# Designing a minibinder for SlyA

The target is the transcriptional regulator SlyA from Clostridium.

Target sequence: MDKDNLLKVSESLVEFLWIIQNNMVKMPDIPKALEIAKNSQDECCSDLSIPPSHIRVIFYLIHYNSSPISQIADNLGISKPNMTPIIDNLINYGLVKRYNDPNDRRILRIELTKKAYDLLDAFRVVVCNSFKEKISTLSDDDIIILDDSISNLITILRKLK

Starting binder sequence: SLKELYKKYYLKFILYISARVENFKKSGLMSKEEFLKELNEMFDGFEKYSKIMQELIKKEEKQ

All structures and outcomes described here come from computation, and none has been measured in an experiment.

## The central faces of the two helices

Is L15->A/V21->P/F35->Y an upgrade on the starting design? In the binder's helix 1, L15 rests against the target's F123 and V127, and V21 against its F59 and I62. The binder's F35, in helix 2, meets the target's H63.

No, it is a predicted downgrade, and the binder has no reliable placement. Alanine removes hydrophobic surface and proline tends to disrupt a helix, so either could contribute. The starting design remains the current lead.

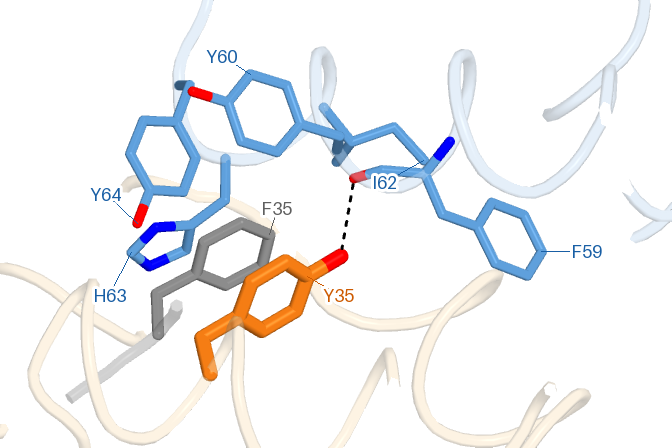
F35->Y is shown near the target's F59, H63 and Y64, with the old side chain gray, the new one orange and target residues blue. Dashes in these pictures mark polar contacts in a single prediction; the text follows the consensus of the predictions, so the two can differ.

How does N40->H affect the favourability of binding? The binder's N40, in helix 2, hydrogen bonds to the target's R56 and the backbone of its N75, and touches its L76.

Predicted favourability drops sharply, and the model cannot settle on a bound arrangement. Histidine can also form hydrogen bonds, but its larger ring probably cannot reproduce the geometry of asparagine's compact amide. N40 stays.

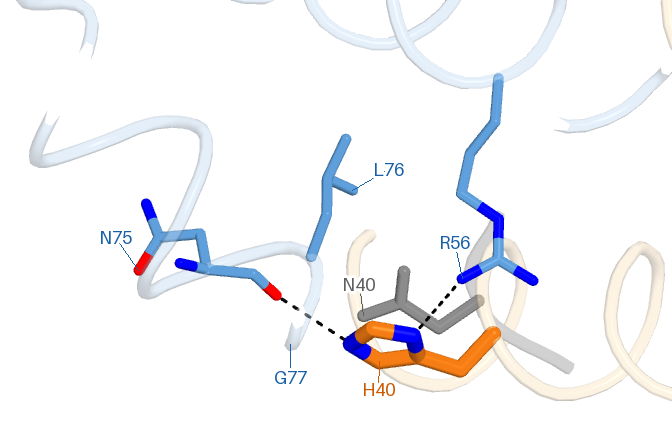
N40->H is shown beside the target's R56, N75 and L76.

Does L36->F weaken or strengthen the binder's grip? L36, a turn earlier in the same helix, nestles among the target's Y60, Y64 and N75.

It greatly weakens the predicted grip, leaving the binder's position uncertain. A phenyl ring might seem a natural partner for tyrosines, but this space likely suits leucine's smaller, branched shape. The substitution is dropped.

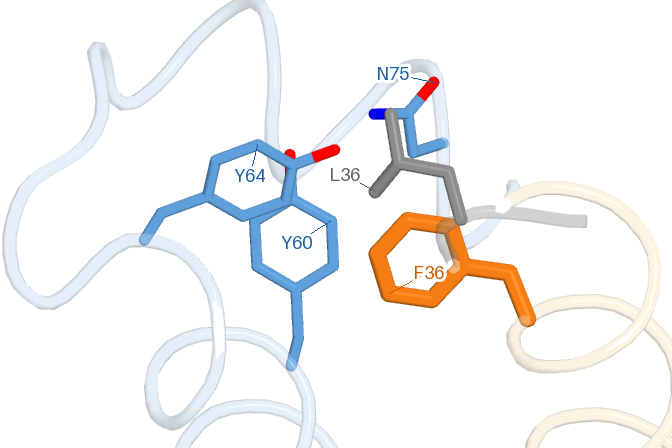
L36->F is shown among the target's Y60, Y64 and N75.

## The connecting loop and its flanking helices

Should L29->E be a priority when choosing binders to make? L29 lies in the loop between the binder's helices and only grazes the target's R158 and K161.

There is no particular reason to favour it, as predicted binding is about the same. The glutamate finds no lasting partner despite the positive charges nearby. Elsewhere, the binder's R20 approaches the like-charged target R158, and its K25 loses the target's I62. An exposed charge probably gains little without a well-placed partner, and the current lead is unchanged.

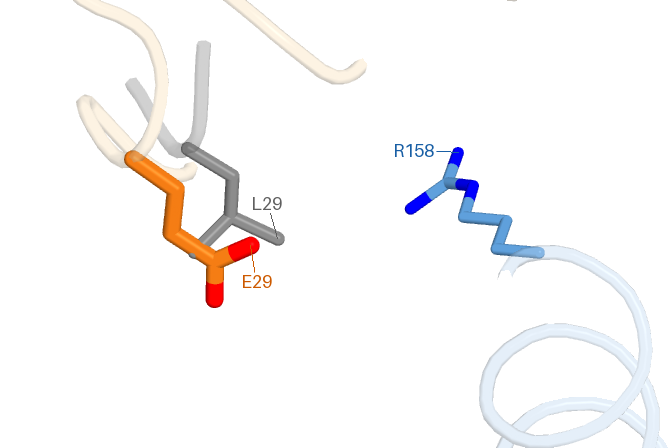
L29->E is shown near the target's R158.

Is L15->A/K25->A an upgrade? Both substitutions are in the binder's helix 1, where L15 covers the target's F123 and V127 and K25 leans on its I62.

No, it is a large predicted downgrade, with no dependable model of the complex. The previous trial lost the K25 contact at little cost, which points tentatively to the shortening of L15. Neither alanine is tested alone, and neither is kept.

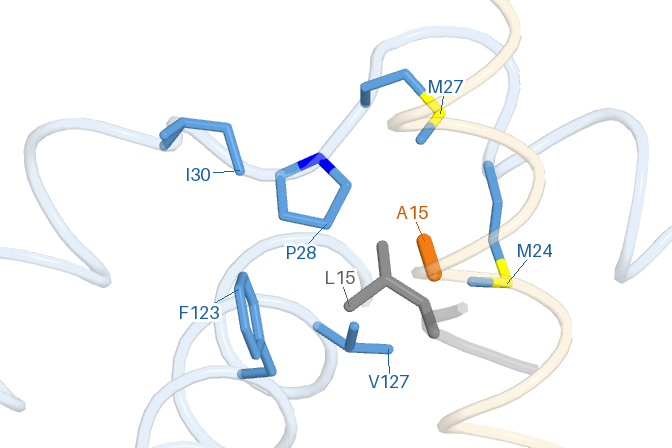
L15->A is shown with the target's M27, I30, F123 and V127.

What does L15->F/K32->D do to the favourability of binding? The binder's L15 again starts against the target's F123 and V127, while K32, early in helix 2, lies along the target's Y64.

It goes up in the prediction. F15 keeps leucine's partners and also reaches the target's M27, while D32 stays against Y64 and adds a hydrogen bond to the target's H63. Fuller coverage of a hydrophobic patch and a new polar anchor are both plausible causes. The pair is carried forward as the current lead.

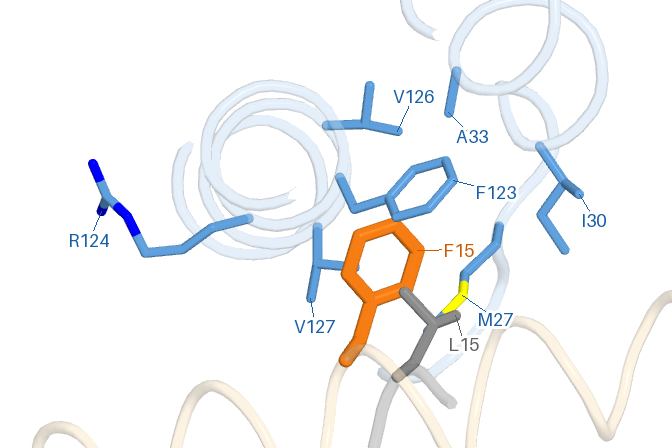
L15->F is shown with the target's M27, F123 and V127.

## Helix 2 and positions across the interface

Does F24->L/F35->H/L36->Y loosen or tighten the grip? In the current lead, F24 in helix 1 has no regular target partner. In helix 2, F35 meets the target's H63 and Y64, and L36 its Y60, Y64 and N75.

The predicted grip is much looser, and no convincing complex emerges. Phenylalanine alone was already costly at binder position 36, so another ring there is a likely cause, though the other substitutions may add to it. All are discarded.

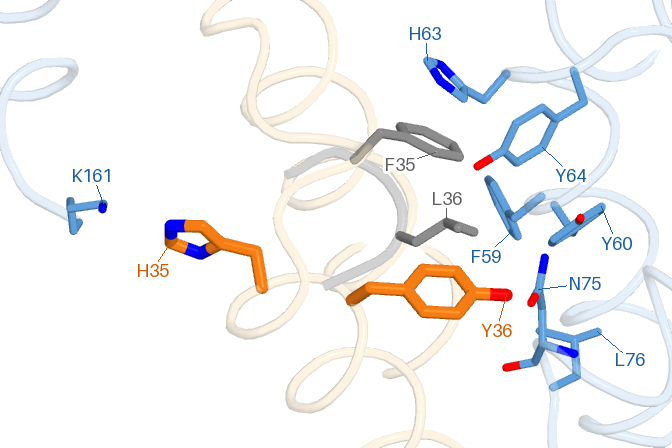
L36->Y and F35->H are shown near the target's Y60, H63, Y64 and N75.

Does S50->M deserve priority? The binder's S50, further along helix 2, just brushes the target's P52.

No, predicted binding falls. Methionine does make fuller contact with P52, so the contacts do not explain the loss. More contact is not automatically an improvement, and serine stays.

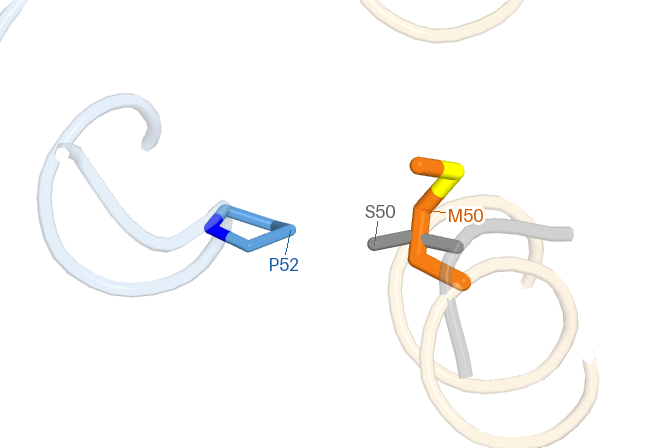
S50->M is shown next to the target's P52.

Is E22->Y/F43->D/S50->V an upgrade? The binder's E22, in helix 1, and S50 make only glancing contact with the target's R124 and P52, respectively. Its F43, in helix 2, sits among the target's P52, I55, R56 and F59.

No, the model predicts a severe downgrade and cannot place the binder with confidence. The main suspect is F43->D, which puts a small charged group into largely nonpolar surroundings, even with R56 nearby. The trial does not isolate it, and the current lead stands.

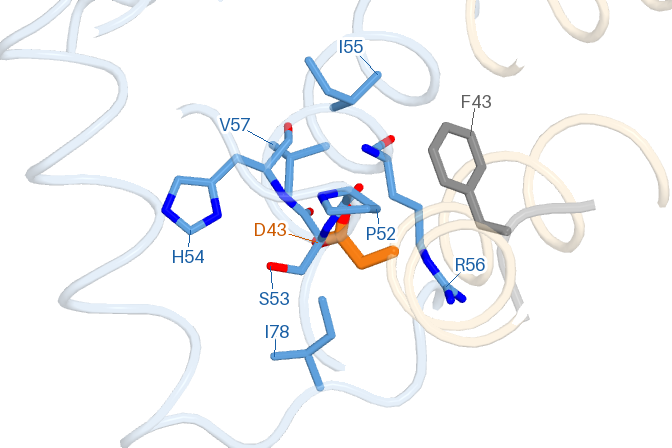
F43->D is overlaid on the earlier design's pose, with the target's P52, I55 and R56.

How does the favourability of binding respond to Y6->K/E34->D? The binder's Y6, early in helix 1, has only marginal contact with the target's P52. Its E34, in helix 2, forms a salt bridge with the target's K161.

It falls steeply in the prediction, and the bound arrangement becomes unclear. Aspartate keeps the charge but may be too short for the salt bridge, and it is less favourable in a helix. These modest contacts do not fully explain so large a loss. Both substitutions are set aside.

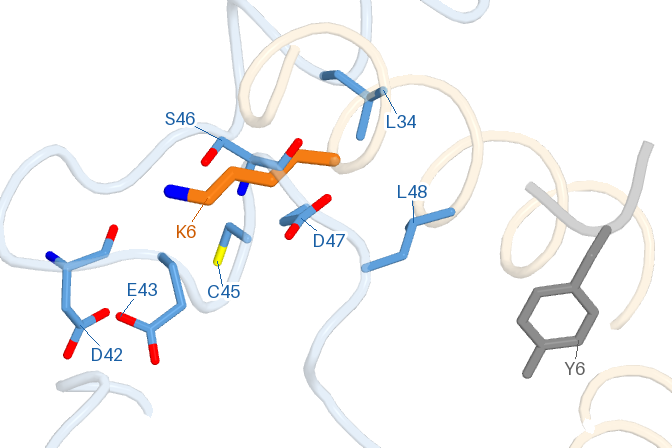
Y6->K is overlaid on the earlier design's pose, near the target's D42, E43, D47 and L48.

Does E22->Q/L39->E/F46->L weaken or strengthen the hold on the target? The binder's E22 skims the target's R124. In helix 2, L39 lies against the target's R56 and Y60, and F46 against its P52.

The predicted hold is far weaker, with no trustworthy placement. Burying a glutamate at position 39 is probably costly despite the neighbouring arginine, and leucine at 46 gives up a ring that suits proline's surface. The effects cannot be separated, and nothing is carried forward.

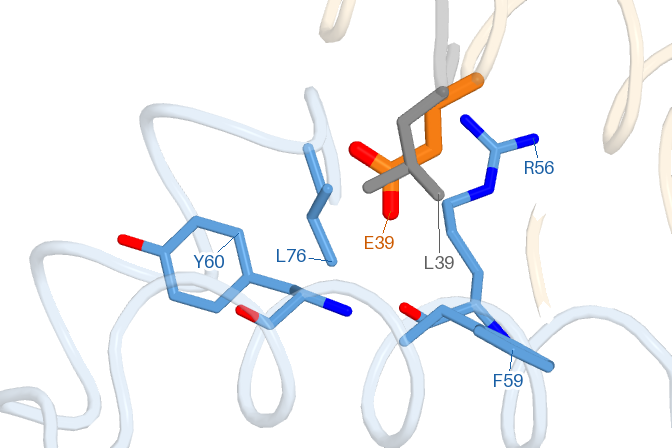
L39->E is overlaid on the earlier design's pose, among the target's R56, F59, Y60 and L76.

Should Y10->F/N40->Y be prioritized? The binder's Y10, in helix 1, touches the target's L48 and hydrogen bonds to the backbone of its I50. N40 still bonds to the target's R56 and N75 backbone and touches its L76.

No, predicted binding falls a long way, and the complex is poorly defined. Phenylalanine lacks Y10's hydroxyl, and tyrosine at 40 is bulkier still than the histidine tried there. Both polar anchors are probably disturbed, so the current lead keeps Y10 and N40.

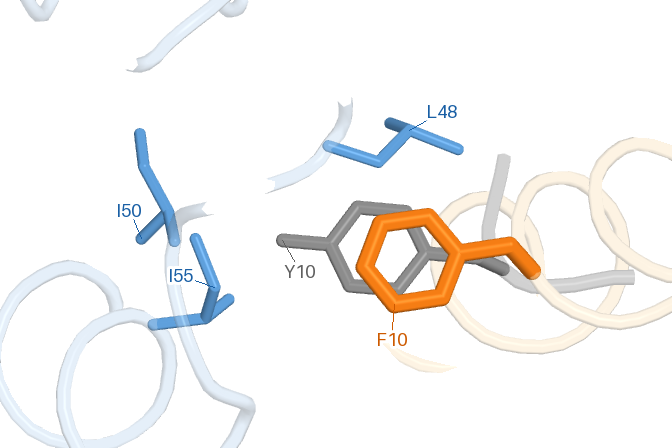
Y10->F is overlaid on the earlier design's pose, beside the target's L48, I50 and I55.

## Helix 1 and the target's surface around M27 and I30

Is L11->F an upgrade? In the current lead, L11 in helix 1 touches the target's I30.

Yes, it is a predicted upgrade. F11 keeps I30 and extends to the target's P31 and L48, suggesting that this hydrophobic patch has room for a broad ring. Elsewhere, the binder's L29 picks up the target's K159, while its F43 loses the target's F59. F11 joins the current lead.

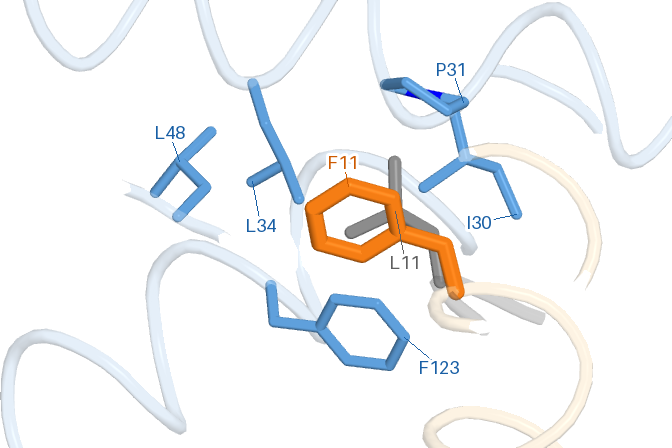
L11->F is shown with the target's I30, P31 and L48.

How is the favourability of binding affected by F15->W/S18->V/D32->M? The binder's F15 covers the target's M27, F123 and V127, and its S18 meets the target's F59. Its D32 hydrogen bonds to the target's H63 and rests on Y64.

Predicted favourability goes far down, and the model finds no clear binding position. Tryptophan may overfill the space that phenylalanine occupies, valine adds branching close to the helix backbone, and methionine cannot replace aspartate's hydrogen bond. Any of these could matter, and none is retained.

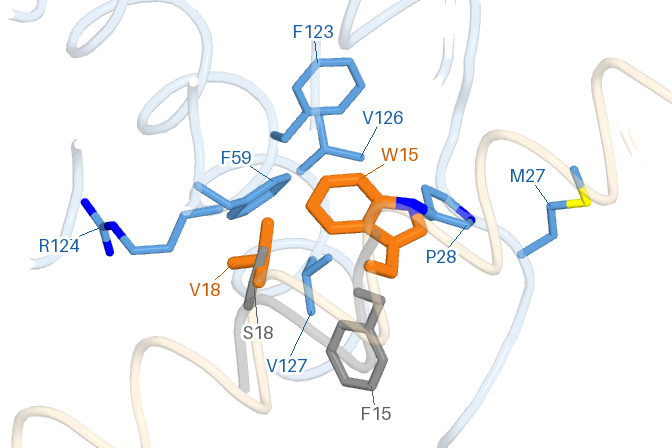
F15->W and S18->V are shown with the target's M27, F59, F123 and V127.

Does Y10->K weaken or strengthen the grip? The binder's Y10 now lies against the target's L48 and I50, still hydrogen bonding to the I50 backbone.

It weakens the predicted grip greatly, and the binder's placement becomes unreliable. Lysine can donate a hydrogen bond, but its flexible, charged side chain is probably a poor replacement for a rigid ring that holds a hydroxyl in place among nonpolar neighbours. Y10 stays.

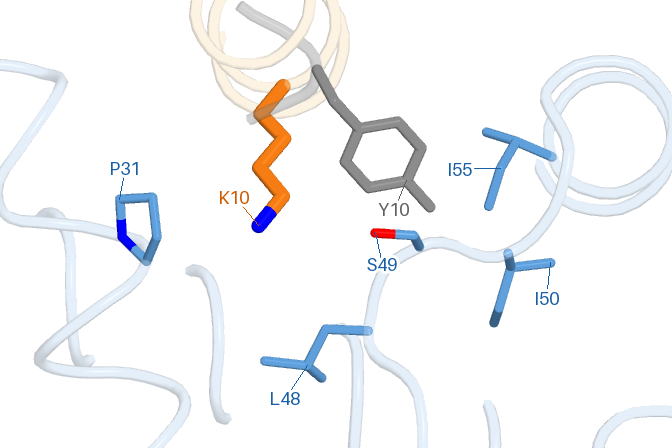
Y10->K is overlaid on the earlier design's pose, near the target's L48, I50 and I55.

Is K8->Q/E22->K/E41->K worth prioritizing? The binder's K8 and E22 are in helix 1 and E41 is in helix 2, and none has a persistent target contact in the current lead.

Yes, predicted binding rises. Q8 meets the target's K26 and M27 and hydrogen bonds to the M27 backbone, while neither new lysine finds a stable partner. Among other shifts, the binder's F15 trades the target's M27 for C128, and its S18 gains a hydrogen bond to the target's R124. A neutral amide may suit the neighbourhood of K26 better than lysine, although the altered overall charge could also matter. All three enter the current lead.

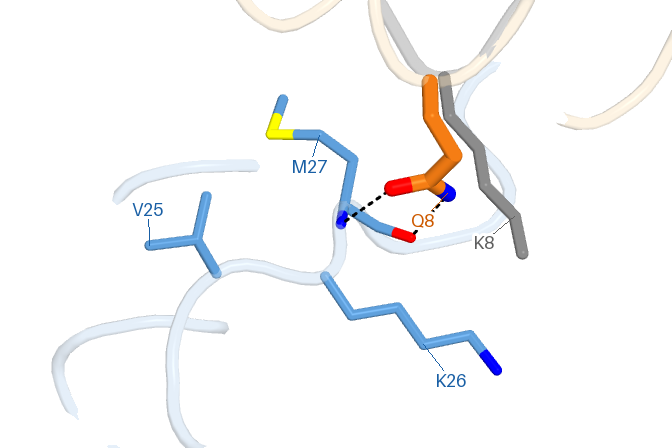
K8->Q is shown beside the target's V25, K26 and M27, with the old binder overlaid on the new pose.

Is F11->M/I14->L/F35->Y an upgrade? The binder's F11 now spans the target's M27, I30, P31, L48 and F123. Its I14 meets the target's I55, F59 and F123, and its F35 the target's H63 and Y64.

No, it is a predicted downgrade. M11 retains only I30, and L14 loses F59. Y35 keeps H63 and gains a hydrogen bond to the F59 backbone, but lets go of Y64. The binder's S18 also loses its bond to the target's R124. Thinner hydrophobic coverage probably outweighs the gains, consistent with the earlier benefit of a ring at 11. The current lead stands.

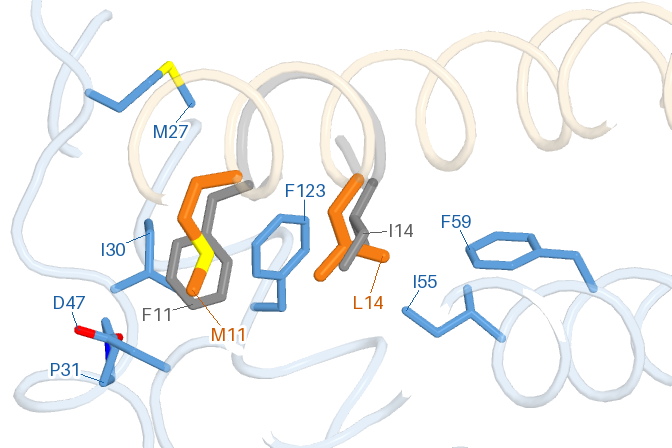
F11->M and I14->L are shown with the target's I30, P31, I55, F59 and F123.

## Helix 1 as it approaches the loop

What happens to the favourability of binding with N23->S/M30->K? The binder's N23, late in helix 1, grazes the target's R158, and its loop residue M30 has no consistent target contact.

It is essentially unaffected in the prediction. S23 is just as marginal against R158, and K30 finds no partner, although the binder's F15 gains contact with the target's R124. These positions seem too peripheral for the changes to matter, and the current lead is kept.

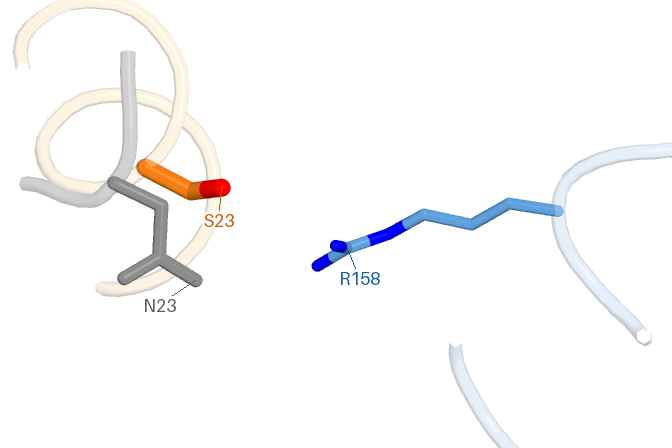
N23->S is shown near the target's R158.

Does I17->L/R20->Y/K22->M weaken or strengthen the grip? All lie in the binder's helix 1. I17 touches the target's F59, R20 sits close to the like-charged target R158, and K22 has no regular partner.

It strengthens the predicted grip. L17 keeps F59, Y20 removes the charge repulsion without making a lasting contact, and M22 settles among the target's I62, L120, D121 and R124. Further back, the binder's F11 exchanges the target's P31 and F123 for P28, and its Q8 loses the backbone hydrogen bond. Filling the space at 22 and relieving repulsion at 20 could both help. All three are carried forward.

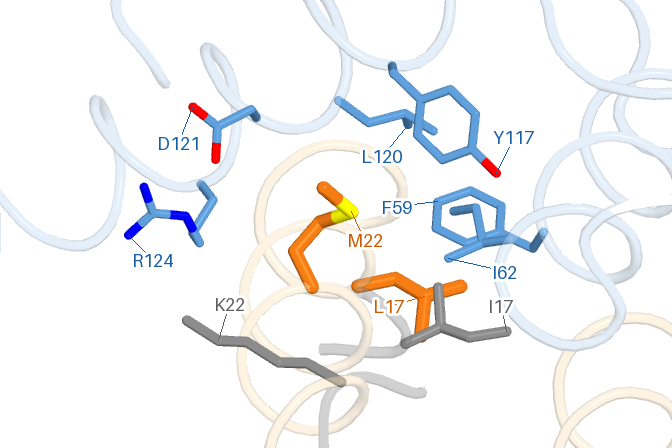
K22->M and I17->L are shown with the target's F59, I62, L120, D121 and R124.

## What SlyA wants from a binder

That last variant is the best design overall. It differs from the start by K8->Q/L11->F/L15->F/I17->L/R20->Y/E22->M/K32->D/E41->K, has a confidently modelled interface, and is predicted to bind far better.

Final binder sequence: SLKELYKQYYFKFIFYLSAYVMNFKKSGLMSDEEFLKELNKMFDGFEKYSKIMQELIKKEEKQ

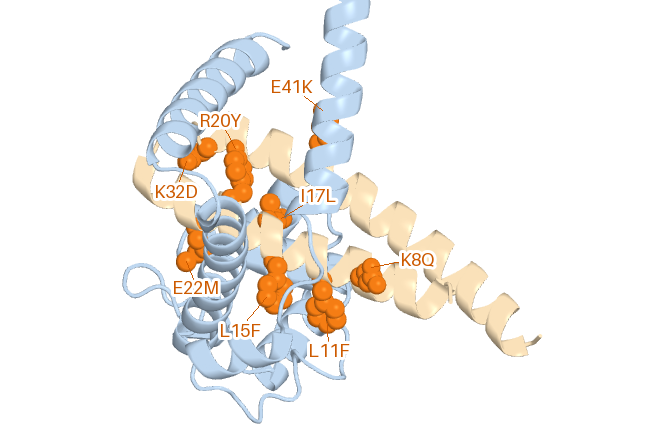
The whole final complex is shown with the target pale blue, the binder pale orange and the side chains that differ from the start as orange spheres.

Along helix 1, the predictions favor a continuous hydrophobic face. Phenylalanines at binder positions 11 and 15 cover the target's surface around M27, P28, I30, F123 and V127. The binder's I14, L17 and V21 continue across the target's I55, F59 and I62, and its M22 reaches toward the target's L120 and R124. Position 10 favors tyrosine, which combines a ring with a hydrogen bond to the target's I50 backbone. Of the gains, only that of F11 is isolated.

Along helix 2, the predictions favor close-fitting nonpolar residues among polar anchors. The binder's L36 and L39 meet the target's Y60, its F35 meets H63, and its F43 and F46 lie against the target's stretch from P52 to F59. A small asparagine at 40 links the target's R56 and N75 backbone, and aspartate at 32 bonds to its H63. The binder's D44 and E47 form salt bridges with R56, though neither is varied.

The predictions argue against rings at binder positions 36 and 40, lysine at 10 and methionine at 50. Less directly, from combined substitutions, they also disfavor alanine or tryptophan at 15, proline within helix 1, and acidic side chains at 39 or 43. The changes tried at peripheral positions 23, 29 and 30 make little predicted difference.